Designing a Minibinder for an Actinomycete Nuclear Transport Factor 2 Family Protein

Our target is a nuclear transport factor 2 family protein from Actinomycetes: MSDNVVSRFFELGAKEDLDGAWECFADDGVWILPEGDGPGTTLNKQEIREHIEKMNELSHQITAQGLEGVFEKPVFLTGGEQAVVEWSLRKIGGDVIERGIDLFTLRDGKILVKDVFRKA

We start from this minibinder: QEEKEAEERLLKLAESFFESFLKSGKKVDDKEAWEAKAERYLRLFEILSERFENSPEFRELAREFKSFMLSFSFSYYVV

Folding the sequences together gives this model.
């Protein structure tokens, strides 16, 4: 298991350890969604648990359609309290359909903010 | 070496994202919604600017983005 919480979050999610992935968030942590034209929906810790389940279900649907989500190794910014993860949705062995960035703000080894940006 | 490569990758990613976002602003129906979304991108941009302050390429992108946002606001609020 990785020493940094960002990598650990994705590793736990990939293993379908949804409670483990959820506990990577601080109790006051938030996940900001890329959906809509506005500032995006902000989820609190309780709403994040349900969202993690929805994302896990979506990953199965994506795989069933011959697609894959790819999350790159985190790039830690100066000070180590923020990290950037590039992600993409692509055809297996083929073209990128969609891509984005996750910007993580960390506190005391927990995720305080997971801010998701989709490339327009 | 590894740090250098990660910085270069992040810079290119930032260029791609901000350019694409700026293009999206040229054809919006809901200006207020786009501006609210732009505020999130500006915060991301500010964070990256603090980390890559010595990159000539990033400084040029930063100037272009700020110039566009000023021009965009002027165009929509003066008329």
């Amino acid at each position: 298991m990785s020493d940094n919480v960002v990598s650990r979050f994705f590793e736990l999610g990939a293993k379908e350890d949804l409670d483990g992935a959820w506990e990577c968030f601080a109790d006051d942590g938030v996940w900001i969604l890329p959906e809509g034209d506005g500032p995006g929906t902000t989820l609190n810790k309780q709403e994040i648990r349900e969202h993690i389940e929805k994302m896990n279900e979506l990953s199965h649907q994506i795989t069933a359609q011959g697609l894959e989500g790819v999350f790159e190794k985190p790039v830690f910014l100066t000070g180590g309290e923020q990290a950037v993860v590039e992600w993409s949705l692509r055809k297996i062995g083929g073209d990128v359909i969609e891509r984005g960035i996750d910007l993580f703000t960390l506190r005391d080894g927990k995720i305080l903010v997971k801010d998701v940006f989709r490339k327009a | 070496q590894e740090e250098k490569e990660a910085e270069e990758r992040l810079l290119k990613l930032a260029e791609s994202f901000f350019e694409s976002f700026l293009k999206s602003g040229k054809k919006v129906d809901d200006k207020e919604a786009w501006e609210a979304k732009a505020e999130r991108y500006l915060r991301l941009f500010e964070i990256l600017s603090e980390r890559f302050e010595n990159s000539p390429e990033f400084r040029e992108l930063a100037r272009e983005f700020k110039s566009f946002m000023l021009s965009f606001s002027f165009s929509y609020y003066v008329v």

Every structure here is a prediction, and every statement about binding is inferred from those structures, with nothing measured.

Our first trial is R40L, and predicted affinity falls. In the binder's second helix, Arg40 forms a salt bridge with target Asp115, hydrogen bonds to the backbone of Pro39 and Val116, and lies against Pro39 and Phe117. With leucine, the binder has no reliable placement. A leucine side chain offers neither charge nor hydrogen bonds, so the polar tip probably matters here.

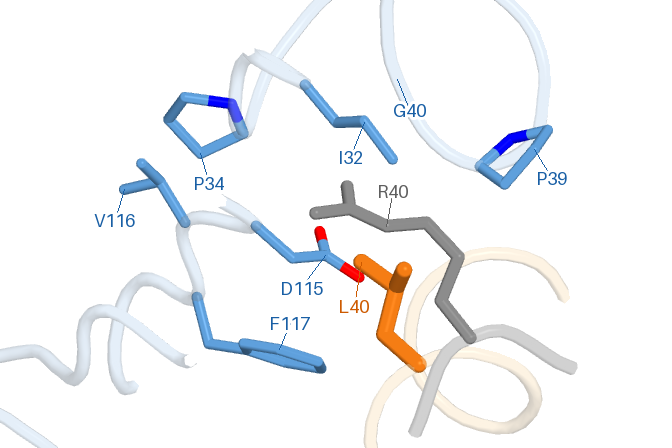
R40L near target Pro39, Asp115, Val116 and Phe117, with the old side chain gray, the new one orange and target residues blue. Here and below, any dashes link polar atoms that lie close in one sampled model; some don't hold up in repeat predictions, and the text doesn't count them.

Next come E2M, F17V and L48H, a combination disfavored by the calculation. In the binder's first helix, Glu2 pairs with target Lys73, while Phe17 spreads over Arg99 through Ile101 and Phe117 through Lys119. Leu48, in the second helix, only grazes target Leu77. Shrinking that broad ring is a plausible cost, but so is losing the salt bridge, and there is no trustworthy pose to consult.

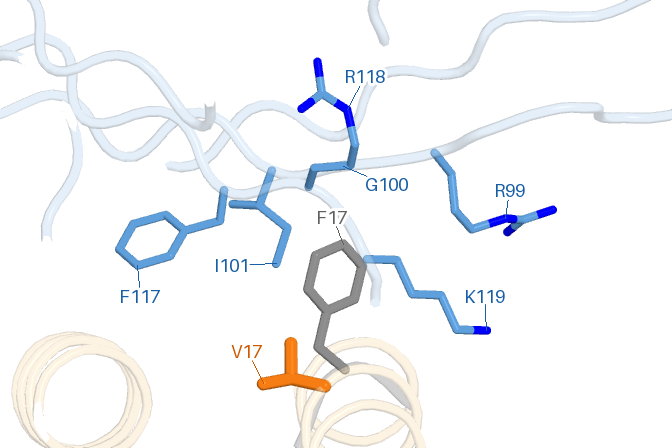
F17V overlaid on the earlier pose, beside target Ile101, Phe117 and Lys119.

With L10M, F17V and W34F, predicted affinity falls again. Binder Leu10 rests on target Val75 and Val84, whereas Trp34 hardly reaches target Asp37. The variant's position is uncertain. Two trials now share F17V, which casts suspicion on it, though neither tests it alone.

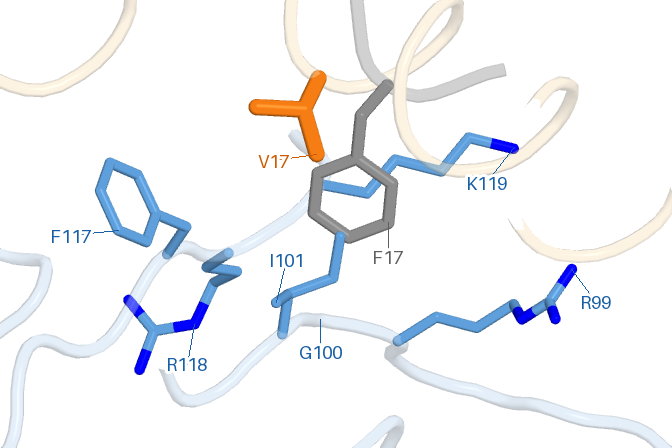
F17V beside target Arg99, Ile101 and Phe117.

Trial four combines L10F, S16E and R40K, and is favored by the calculation. The binder shifts, and Phe10 covers a hydrophobic patch of target Leu77, Val84, Ile101 and Leu103. Binder position 16 trades a hydrogen bond to Lys119 for a salt bridge with Arg99. Lys40 keeps the arginine's interactions and adds a hydrogen bond to the backbone of target Leu33, which fits the idea that this site wants a positive charge. Elsewhere, binder Glu3 and Glu7 reach target Thr78, while Lys37 loses its packing on the target's Asp37 and Gly38. We cannot apportion the credit, and all three replacements enter the parent sequence, our best design so far.

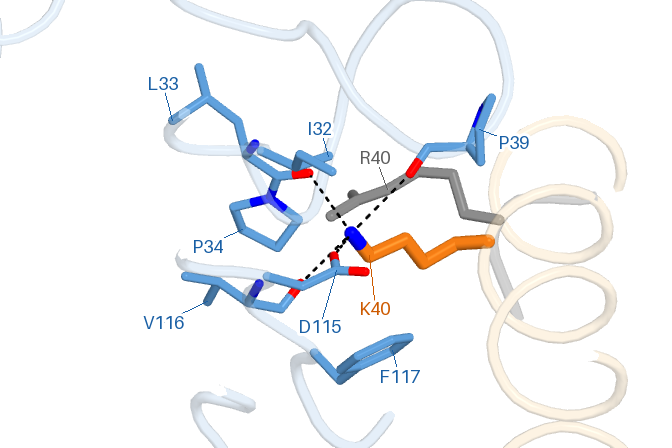
R40K near target Leu33, Pro39 and Asp115, with the old binder overlaid on the new pose.

Now we try E7Q, F10Y and E16R, and predicted affinity falls sharply. In the parent, Glu7 lies against target Leu77 and hydrogen bonds to Thr78. The variant gives no dependable pose, but chemistry suggests two difficulties. Tyr10 would bring a hydroxyl into the hydrophobic patch, and Arg16 would face target Arg99 with a like charge.

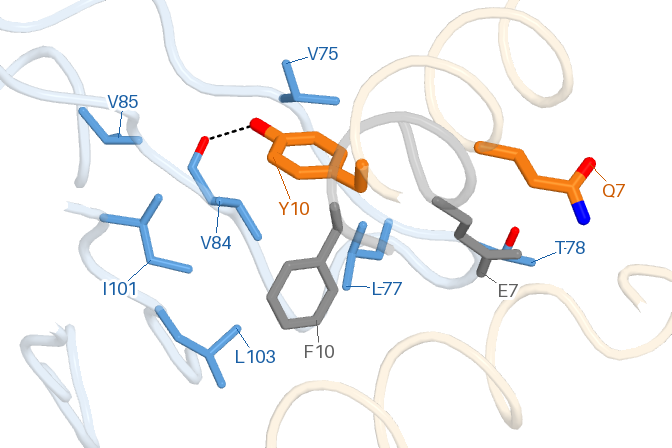
F10Y and E7Q near target Leu77, Thr78, Val84 and Ile101.

The single replacement L13I is disfavored by the calculation. Binder Leu13, in the first helix, sits against target Glu86 and Ile101, and with isoleucine the complex cannot be placed with confidence. The side chain is just as large but branches closer to the backbone, which may fit poorly in this particular setting.

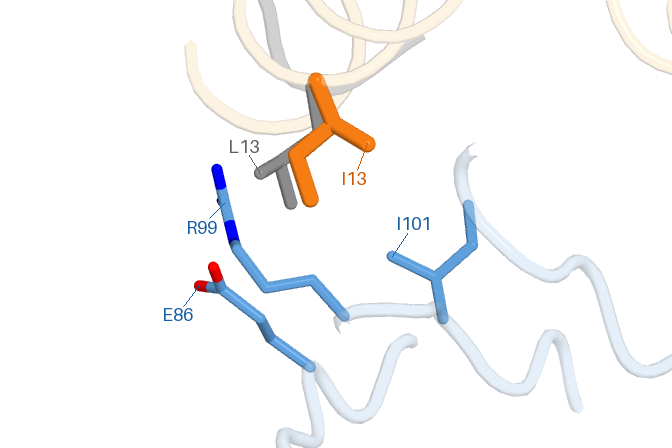
L13I overlaid on the earlier pose, beside target Glu86, Arg99 and Ile101.

Trial seven takes L13I together with K12S and E50L, and predicted affinity rises. The pose shifts. Binder Lys12 had no lasting contact, but Ser12 hydrogen bonds to target Arg99, and Ile13 adds Arg99 to the leucine's old partners. Binder position 50 has no stable contact before or after. Binder Arg9 also engages Arg99, while Glu3 and Glu7 give up contacts around target Thr78. So the effect of isoleucine depends on its company, perhaps because removing a positive charge near Arg99 lets the helix settle differently. All three are carried forward.

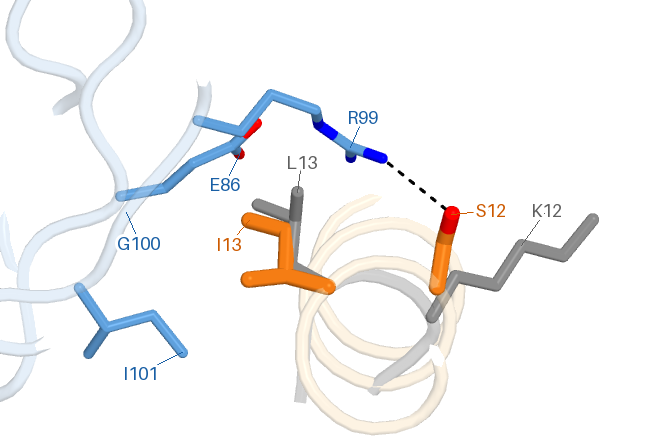
L13I and K12S near target Glu86, Arg99 and Ile101, with the old binder overlaid on the new pose.

The set F21S, A33S, K37W and L48F is strongly disfavored by the calculation. In the parent, Phe21 leans on target Ala120, Ala33 skims the target loop around Gly38, Lys37 hydrogen bonds to the backbone of Gly36 in that loop, and Leu48 rests on Val84. No convincing pose emerges. Serine may leave Ala120 uncovered, or the new rings may crowd the interface.

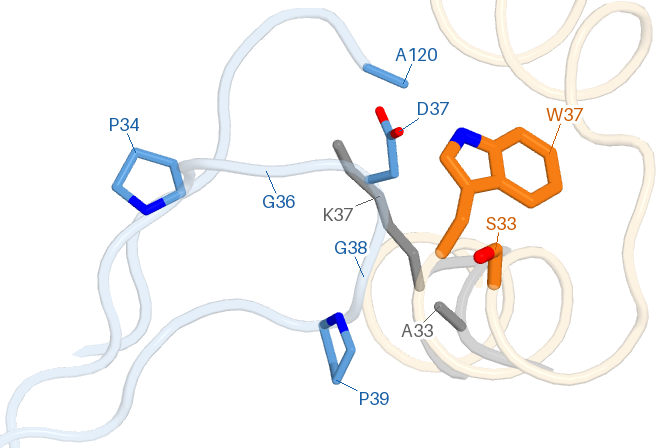
K37W and A33S overlaid on the earlier pose, near target Gly36, Gly38 and Pro39.

For F17R, Y41Q and I47V, predicted affinity falls steeply. The binder's Phe17 and Tyr41 both press on target Phe117, with Tyr41 also hydrogen bonding to the backbone of Arg118. Binder Ile47 touches target Leu77 and Leu103. The variant has no secure placement, and a likely reason is that two aromatic rings give way to flexible, polar side chains over a hydrophobic surface.

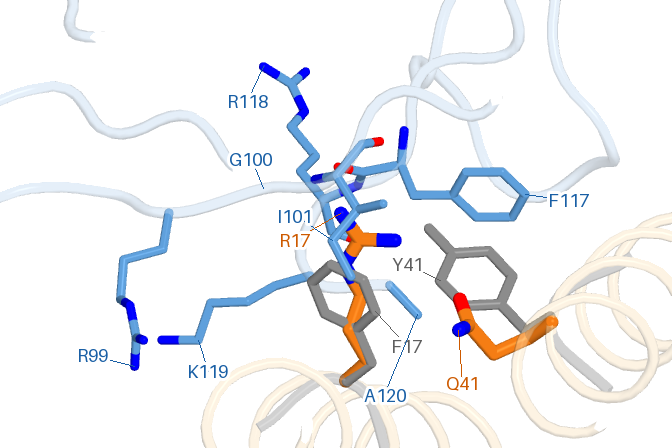
F17R and Y41Q overlaid on the earlier pose, near target Ile101, Phe117 and Arg118.

Trial ten brings Y41F, L44Y and L48Q, and the calculation disfavors it heavily. All three lie along the binder's second helix. Phe41 lacks the hydroxyl for bonding to target Arg118. Tyr44 puts a bigger side chain where leucine fits against target Ile101 and Phe117, and Gln48 puts an amide against Val84. With the pose undetermined, any of these could be responsible.

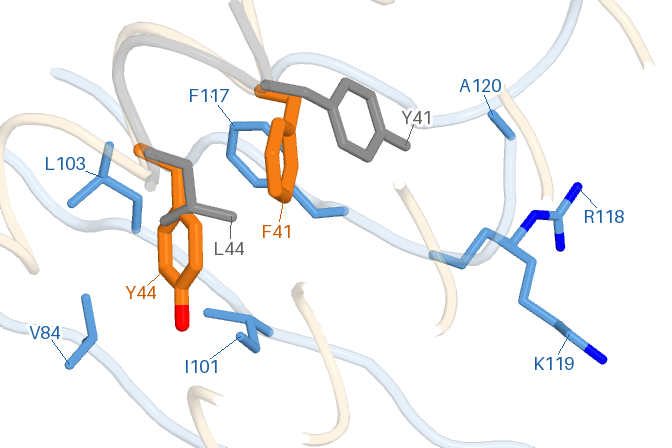
Y41F and L44Y overlaid on the earlier pose, near target Ile101, Phe117 and Arg118.

With R51I alone, predicted affinity rises. At the end of the binder's second helix, Arg51 lies across target Val75 and Leu77 and hydrogen bonds to the backbone of Phe76. Isoleucine gives up that bond, keeps the packing and reaches Val84 as well. Binder Ile47 also gains target Gln82, while Phe10 loses Val75. A compact hydrophobic side chain seems to suit this nonpolar patch better than a charged one, and Ile51 joins the parent sequence.

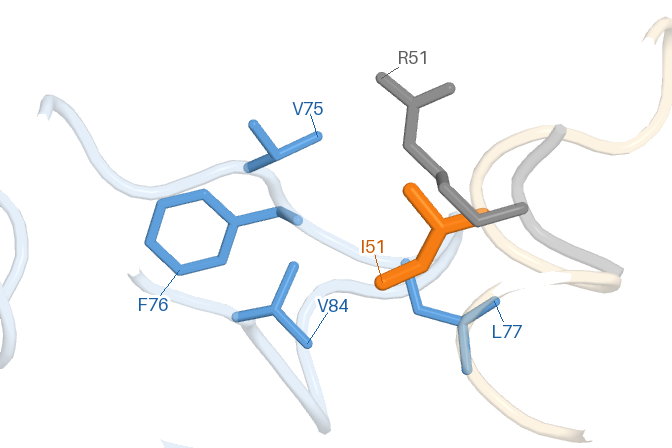
R51I beside target Val75, Phe76, Leu77 and Val84.

We move to W34F, K37R, F74N and S75G, which are together favored by the calculation. Binder Arg37 hydrogen bonds to the backbone of target Pro34, Gly36 and Gly38, just as the lysine does in the parent. Binder positions 34, 74 and 75 make no persistent target contact in either version. Ile13 picks up target Gly100, and Glu16 loses a salt bridge with target Lys119. These contacts do not explain the gain. All four replacements are kept.

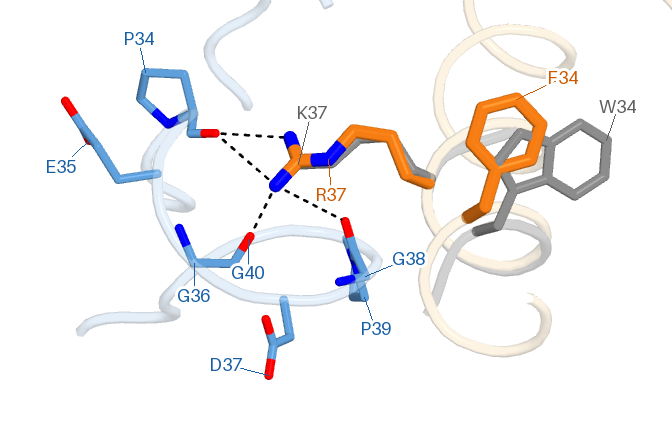
K37R and W34F near target Pro34, Gly36 and Gly38.

Trial thirteen is F21H, and predicted affinity falls. Binder Phe21 packs against Ala120, the last residue of the target chain, whereas histidine scarcely reaches it. Binder Arg37 also loses its bond to target Pro34. The smaller, more polar ring apparently covers this edge less well.

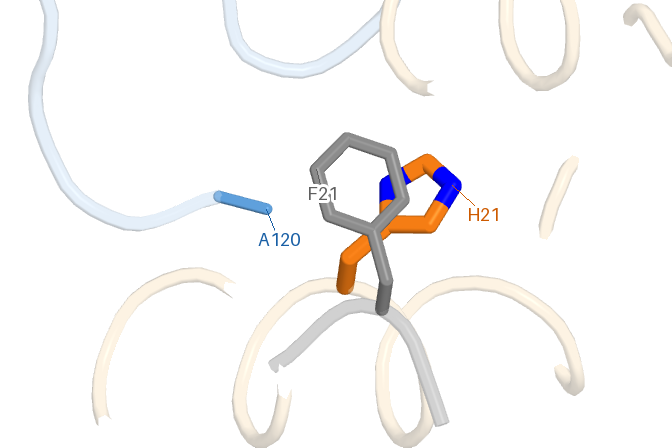
F21H beside target Ala120.

With S24L, predicted affinity is essentially unchanged. One helical turn beyond Phe21, binder Ser24 only brushes target Ala120, while leucine makes fuller contact. Binder Glu16 also regains its salt bridge with target Lys119. Added contacts need not bring a computed benefit, and the parent sequence stays.

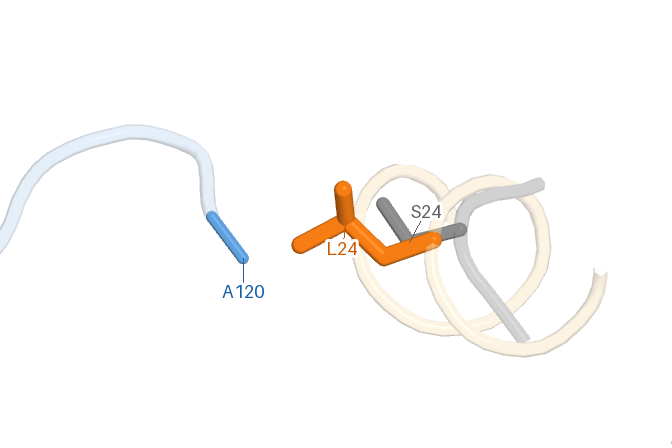
S24L beside target Ala120.

Combining S24L with A36E and E57D leaves predicted affinity about level. Leu24 again meets target Ala120, and the Glu16 bridge to Lys119 reappears. Binder Glu36 lies against target Gly38, which alanine only skims, and position 57 in the third helix has no regular contact either way. None of these is retained.

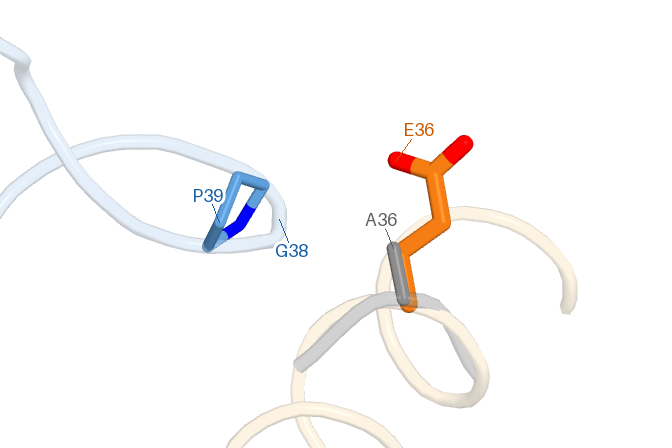
A36E beside target Gly38 and Pro39.

The calculation is roughly indifferent to I47V. Binder Ile47 touches target Gln82 and Leu103, and the shorter valine keeps only Leu103. Ile13 also slips off target Gly100. This tolerance suggests that the aromatic replacements drove the drop in trial nine, although the parent was different then. We keep isoleucine.

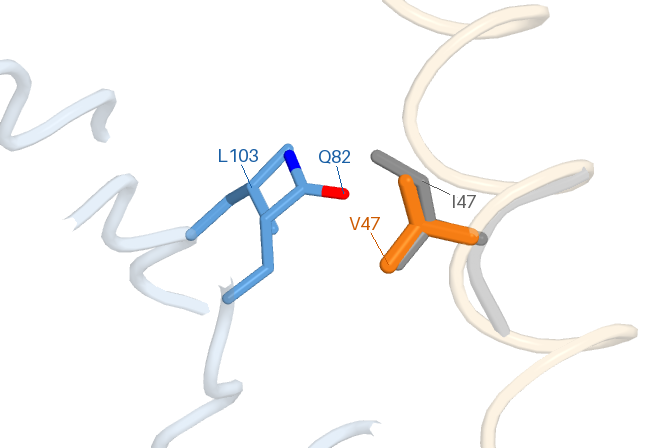
I47V beside target Gln82 and Leu103.

On its own, A36E makes little difference to predicted affinity. Glutamate again settles against target Gly38 without finding a charged partner, and binder Ile47 loses contact with target Leu103. Position 36 seems to be a tolerant spot at the rim, and the alanine stays.

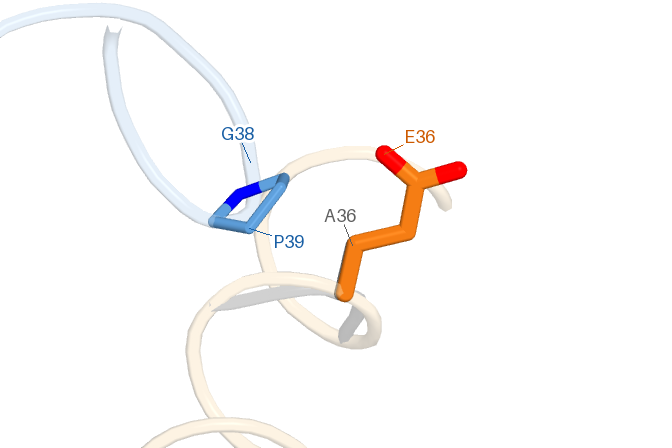
A36E next to the target loop residues Gly38 and Pro39.

The best design overall is the one from trial twelve, strongly favored over the start by the calculation and with a confidently predicted interface: QEEKEAEERFLSIAEEFFESFLKSGKKVDDKEAFEARAEKYLRLFEILSLIFENSPEFRELAREFKSFMLSFSNGYYVV

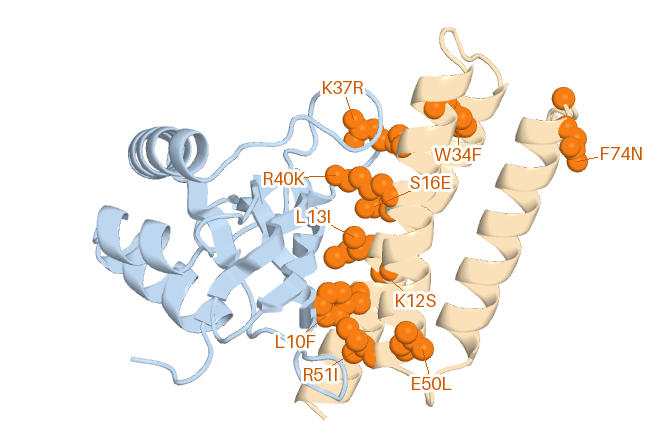
The whole final complex, with the target pale blue, the binder pale orange and side chains that differ from the start as orange spheres.

So what does this target want? The predictions favor two helices laying hydrophobic side chains across its strands, especially Val84, Ile101, Leu103 and Phe117. The binder supplies aromatic rings at 10, 17 and 41, with the hydroxyl of Tyr41 reaching the target backbone, and aliphatic side chains at 13, 44, 47, 48 and 51. At the edge, Phe21 covers target Ala120. The clearest single lessons are isoleucine over arginine at 51 and phenylalanine over histidine at 21.

Around that core, the predictions favor matched polar groups. Binder position 40 takes a long, positive side chain for target Asp115 and the nearby backbone, and Arg37 donates hydrogen bonds to the target's glycine-rich loop. Binder Arg9 pairs with target Glu86, while Ser12 and Glu16 meet target Arg99.

The calculations argue against leucine at binder position 40, and against L13I without its accompanying replacements. Less firmly, since these changes came in groups, they argue against losing the ring at 17, adding polar groups to the hydrophobic core, or facing target Arg99 with a positive charge at 16. Extra contact at binder positions 24 and 36 brings no clear predicted gain.